User: A phenylalanine is the only aromatic residue in this site on a CsoR family transcriptional regulator from the Terrabacteria group. How does a 64-residue minibinder sit against it?

Target sequence: MQNCTNCHDCSRKKQRTEEEKKKITKRLNIIEGQIKGIRQMIDNERYCADILIQISAIDKSLKSLGTELLKEHLSSCVVEDIKNDKLEVIDEVVALFERMNR

Starting binder: SSSRELKEEALEVLEDVIEKLDKLEEEEEDEPEEAEEADEEDEEIQREAQKDFDAMKELIKRNQ

In silico complex, binder last:
């Protein structure tokens, strides 16, 4: 069973330029720093409300990254699938979008 | 079935969704401190994008 997202490869991989990888990695590094911040707040016995505010910020950062990846997926793989009469992809992206916005 | 026109309509709606997602991305880069009004606008954009996805799904099912 294939579990990749590459629209140009039967193994469903997604090729990215080094520039694209840098953009995603930069956003991931920010999220890692936010998670480390939560760990430090726990270690320092910070007030729970302060920690929940930071968790909310991480949630927004992850949602933002997911939106970027979804936009990229729609504009490349999904467009090509529709042009090639693979219309079942639409059910997949509807489910992905709903999952991301819960 | 006449899938050419159906695919063109689906692609047009898809392009509208992509533009809405692009708007969401731009607002995140600019102003985290002004986020309360941006959050409400982002939620509206997300709701409109969901409507576009649902319409595209219904369009394809009805014209199969």
């Amino acid at each position: 069973m294939q579990n990749c997202t590459n629209c140009h490869d039967c193994s469903r991989k997604k090729q990215r330029t080094e520039e694209e990888k840098k953009k995603i990695t930069k956003r991931l590094n920010i999220i890692e720093g936010q998670i480390k911040g939560i760990r430090q707040m726990i270690d320092n016995e910070r007030y729970c409300a302060d920690i929940l505010i930071q968790i909310s910020a991480i949630d927004k950062s992850l949602k933002s990254l997911g939106t970027e990846l979804l936009k990229e997926h729609l504009s490349s793989c999904v467009v090509e699938d529709i042009k090639n009469d693979k219309l079942e992809v639409i059910d997949e992206v509807v489910a992905l979008f709903e999952r991301m916005n819960r | 079935s006449s899938s050419r026109e159906l695919k063109e309509e689906a692609l047009e709606v898809l392009e509208d969704v992509i533009e809405k997602l692009d708007k969401l991305e731009e607002e995140e880069e600019d102003e985290p401190e002004e986020a309360e009004e941006a959050d409400e606008e982002d939620e509206e954009i997300q709701r409109e994008a969901q409507k576009d996805f649902d319409a595209m799904k219904e369009l394809i099912k009805r014209n199969q």

Model: Every structure and outcome here is computed, and none rests on a binding measurement. The binder's second helix covers that phenylalanine, target F97, with A49, Q50 and F53. Its first helix lays L11, L14, I18 and L21 along the target from T67 to K83, and several of its acidic residues pair with target lysines and an arginine.

User: What does L11G+Q46I do?

Model: The pair is predicted to be neutral, so the starting design remains the incumbent. In the first helix, glycine gives up the leucine's packing against target V79, I82 and K83. In the second, isoleucine settles against target F97 and N101, which the glutamine only grazes. A loss and a gain may be cancelling.

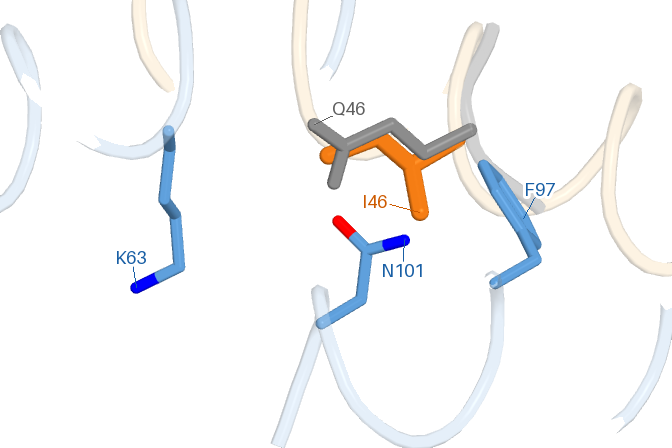
Q46I beside target K63, F97 and N101, with the old side chain gray, the new one orange and target residues blue. Throughout, dashed lines are the polar contacts of just the one model drawn; the description keeps to bonds found in a majority of the models.

User: And E15Q+E25A?

Model: This design scores above the start and becomes the incumbent. Binder position 15 has no lasting target contact either way. Binder E25 forms a salt bridge with target K71 but also presses against the like-charged E68. Alanine drops both, and its backbone hydrogen bonds to target S64, while binder K57 slips off target V94. Relief of repulsion is a plausible reason, though the mutations are not tested separately.

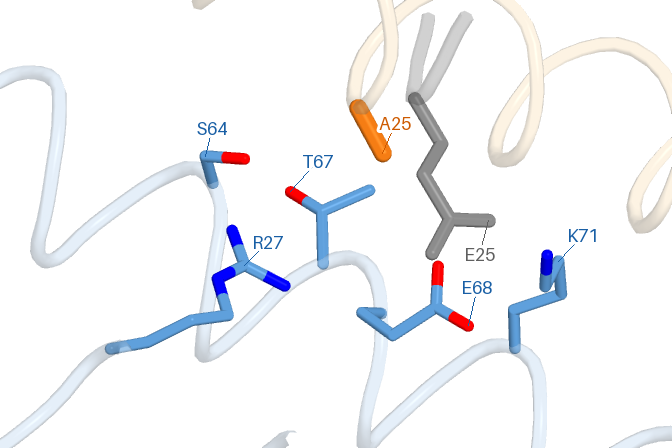
E25A with target R27, S64, T67, E68 and K71.

User: How does D22E+D39I+K57A fare?

Model: It scores far below the incumbent and is dropped. Beforehand, binder D22 and D39 form salt bridges with target K71 and K60, and K57 skims target I90 and D91. The mutant cannot be placed reliably on the target, so there are no new contacts to explain the result.

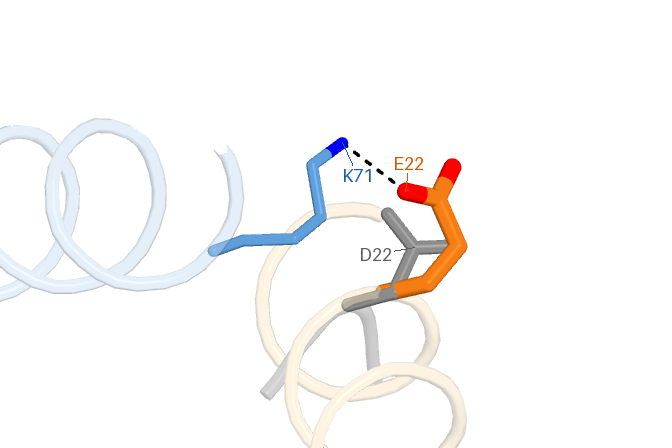
D22E next to target K71.

User: What about E27Y+K57Q?

Model: That is predicted to improve binding, and both mutations carry forward. In the second helix, glutamine replaces the lysine's glancing contact with a hydrogen bond to target D91 and packing on V94. An amide can donate to a carboxylate while lying beside a nonpolar group more comfortably than a charge does. Binder position 27 makes no steady contact before or after, though an indirect contribution remains possible.

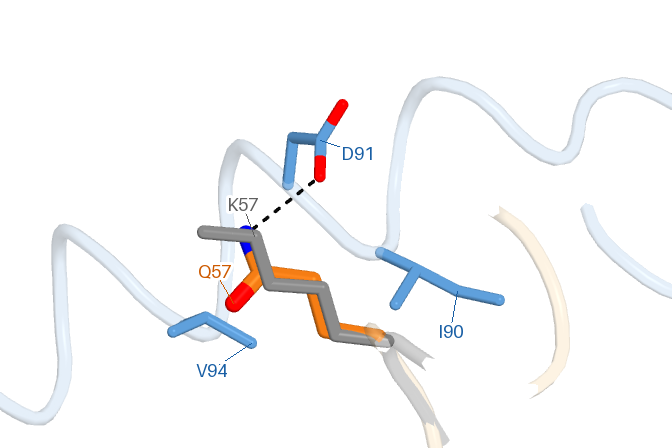
K57Q with target I90, D91 and V94.

User: What happens with D22A+E28Q+A49I?

Model: A predicted gain makes this the new incumbent. Binder A22 surrenders the salt bridge to target K71. Q28 lies against target K63 and S64, and its hydrogen bond moves from S64 to T67. I49 offers target F97 more hydrocarbon than alanine does. Elsewhere, binder V17 and L21 reach target L74, and binder D54 no longer sits near the like-charged target E98. Closer packing may outweigh what is lost, but no single mutation can take the credit.

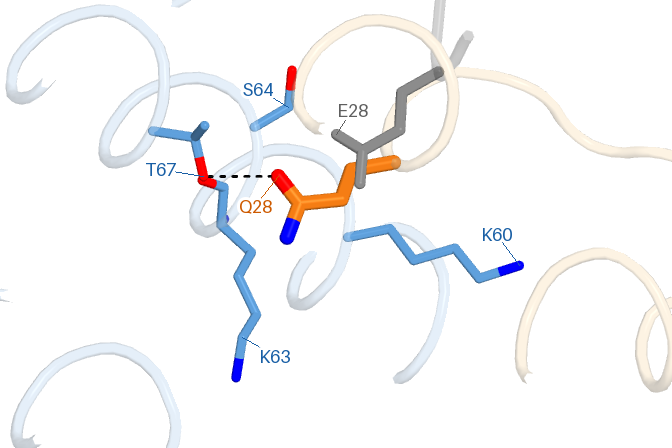
E28Q among target K60, K63, S64 and T67.

User: Where does I18H+F53V land?

Model: Below the incumbent, which stays. In the first helix, histidine keeps target S75 but exchanges L74 for K71. In the second, valine holds only target V94, whereas phenylalanine spans V93, V94 and F97. Both mutations uncover hydrophobic surface, a likely cost, and binder D54 again approaches target E98.

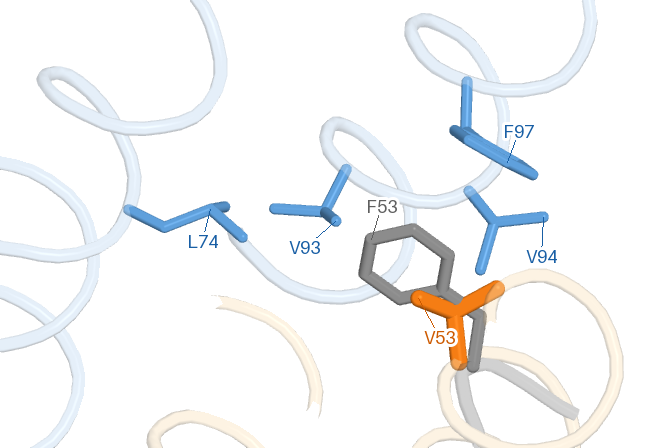
F53V with target L74, V93, V94 and F97.

User: And A25T+Q57F?

Model: The pair is predicted to be deleterious and is not kept. Binder T25 still touches target T67 but lacks the backbone hydrogen bond to S64, and binder Q28 loses its bond to T67. F57 leaves target V94 and puts a nonpolar ring against D91, where glutamine supplies a hydrogen bond. These target groups probably miss their polar partners.

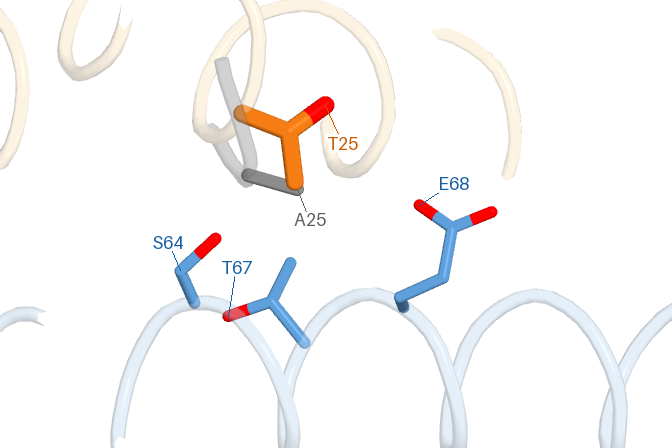
A25T beside target S64, T67 and E68.

User: What does L21W do alone?

Model: It is predicted to destabilize the complex severely, so leucine stays. From the first helix, L21 fits among target T67, L70, K71 and L74. Tryptophan reaches target F97 and M100 and hydrogen bonds to the backbone of T67, but it loses L74, as do binder L14 and V17. The bulky ring seems to wedge the helix away from L74, so one residue's added reach comes at its neighbors' expense.

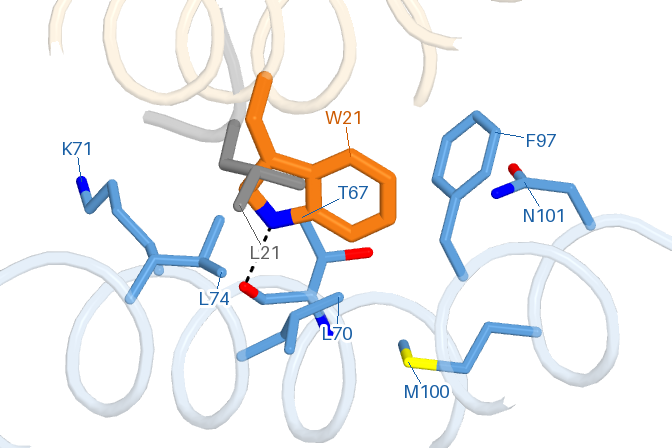
L21W amid target T67, L70, K71, L74, F97 and M100.

User: How about L14I+L24Y?

Model: This is a predicted loss, and the incumbent stands. Binder I14 keeps target L74 and V78 but trades V79 for I82. Y24 rests on target T67 just as leucine does. Along the same helix, binder L21 loses target L74, and binder A25 loses T67. Either the altered branching or the larger ring may shift how the helix sits.

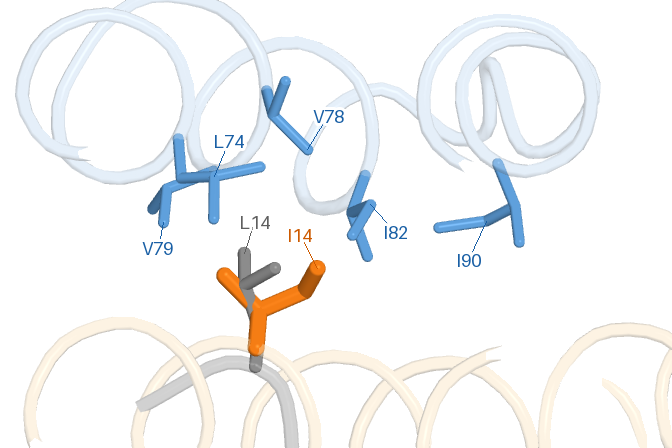
L14I with target L74, V78, V79, I82 and I90.

User: What comes of L11V+Q28L?

Model: It is predicted to impair binding and is set aside. Binder L11 covers target V79, I82 and K83, while the shorter valine only brushes I82. L28 stays against target K63 and S64 but cannot hydrogen bond to T67. A salt bridge appears between binder D39 and target K60, apparently too little to compensate.

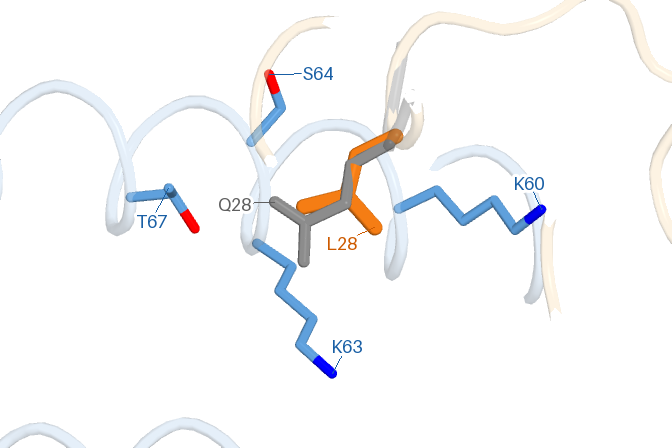
Q28L near target K60, K63, S64 and T67.

User: And A22V+E29L+E31K?

Model: The design scores level with the incumbent, which is retained. Binder V22 packs against target K71, and K31, in the loop, gains contact with target K60. L29 still touches target S64 but forfeits the glutamate's hydrogen bond to it and salt bridge with R27. The new packing may roughly offset those polar losses.

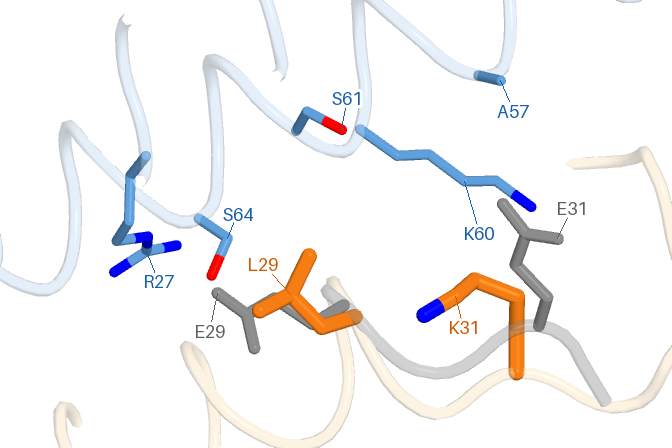
E29L+E31K with target R27, K60, S61 and S64.

User: What is the prediction for L21K+E29R+F53L?

Model: A large predicted loss, so none is adopted. No dependable bound arrangement emerges, leaving only the old contacts to reason from. Lysine would bring a charge to target L70 and L74, arginine would face target R27 in place of a salt-bridging glutamate, and leucine would remove the ring that meets target F97. Any of these could contribute.

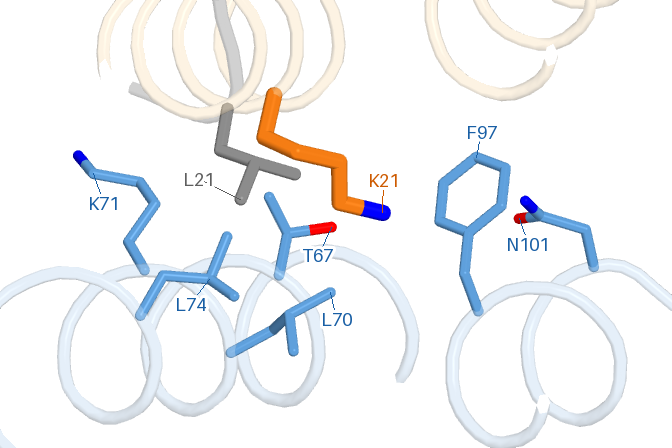
L21K with target T67, L70, K71, L74 and F97.

User: How does I49A+Q50H compare?

Model: It scores far below the incumbent and is discarded. Binder A49 still touches target F97, with a much smaller side chain. H50 preserves the glutamine's hydrogen bond to target E98 and adds packing on F97 and E98, while binder Q46 loses F97. Thinner hydrophobic cover of the ring may matter, but the contacts do not explain so large a drop.

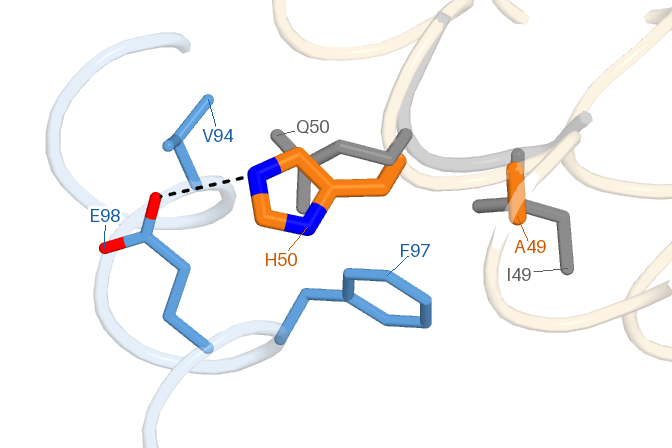
I49A+Q50H beside target V94, F97 and E98.

User: What about A10L?

Model: It is predicted to be beneficial, and this design becomes the incumbent. Early in the first helix, alanine scarcely reaches target I82, whereas leucine packs against both I82 and L87. Binder Q50 loses its hydrogen bond to target E98. As the only mutation, A10L earns the credit, probably by filling space beside those nonpolar side chains.

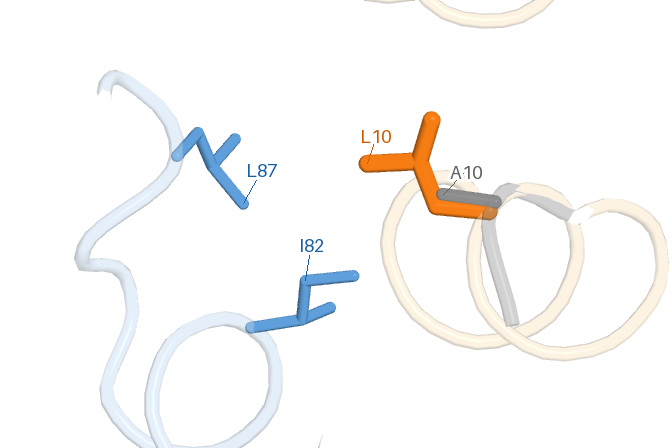
A10L with target I82 and L87.

User: And L14Y+E29R?

Model: That is predicted to impair binding greatly, so the incumbent holds. Binder Y14 keeps the leucine's partners, target L74, V78 and V79, adding I82 and a hydrogen bond to the L74 backbone. However, binder L11 loses V79 and binder V17 loses L74, which suggests crowding. R29 places a positive charge near target R27, which the incumbent's glutamate touches only lightly. Bulk and repulsion may both count.

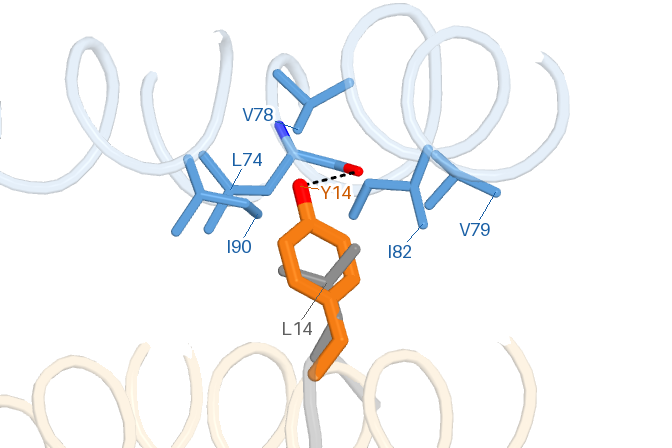
L14Y among target L74, V78, V79, I82 and I90.

User: What does F53Y+Q57D give?

Model: It is predicted to be strongly deleterious and is rejected. Binder Y53 meets the same target residues as phenylalanine: V93, V94 and F97. D57 loses target V94 and turns a hydrogen bond with D91 into a close approach of negative charges. That repulsion is the visible suspect, although burying the tyrosine hydroxyl could also be costly.

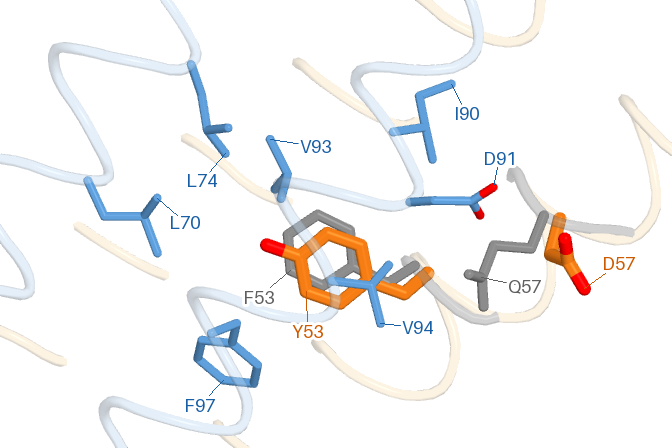
F53Y+Q57D with target I90, D91, V93, V94 and F97.

User: How does I18M+A22V+I49A do?

Model: It scores below the incumbent and is not carried forward. Binder M18 keeps target L74 and S75, both it and V22 pack on target K71, and A49 still touches target F97. Yet binder V17 and L21 lose target L74, and binder D54 nears target E98. Looser packing on L74 and a smaller side chain against F97 are plausible causes.

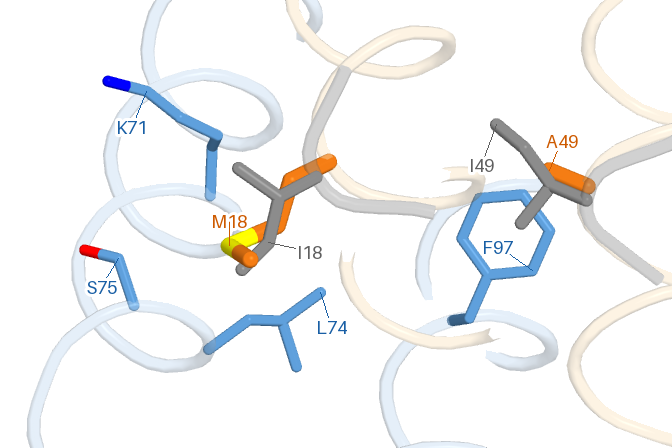
I18M+I49A with target K71, L74, S75 and F97.

User: Which design is best overall?

Model: The one carrying A10L+E15Q+D22A+E25A+E27Y+E28Q+A49I+K57Q. It scores far above the start, and its interface is predicted with confidence.

Final binder: SSSRELKEELLEVLQDVIEKLAKLAEYQEDEPEEAEEADEEDEEIQREIQKDFDAMQELIKRNQ

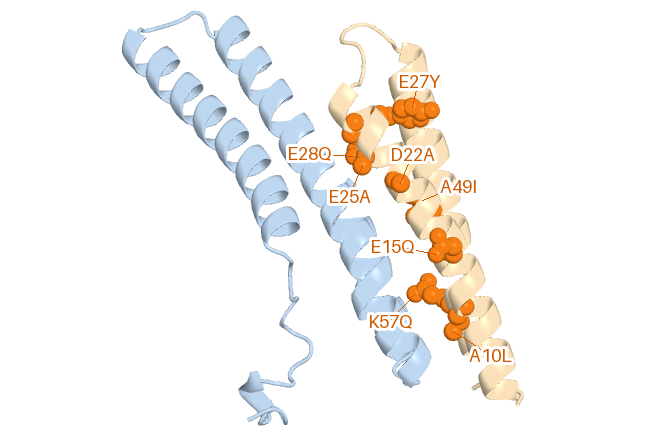
The final complex, with the target pale blue, the binder pale orange and side chains that differ from the start as orange spheres.

User: What does this target want from a binder?

Model: The predictions favor a continuous aliphatic face on the first helix. Binder L10, L11, L14, V17, I18 and L21 together cover target L70, L74, V78, V79, I82 and L87. Leucine in place of alanine at position 10 is the only predicted gain isolated to one mutation. On the second helix, they favor isoleucine at 49 and phenylalanine at 53 against target F97, with binder M56 and I60, never varied, covering target I90.

At the edges, they favor small or neutral polar residues: alanine at 25 near target S64, and glutamines at 28 and 57 to hydrogen bond with target T67 and D91. These preferences, like those at 49 and 53, are inferred from combined mutations.

They argue against tryptophan at 21 and, less directly, tyrosine at 14, smaller side chains at 49 or 53, and like charges beside target R27, E68 or D91. Extra size appears useful where it fills a gap and leaves neighboring packing intact, especially around target L74.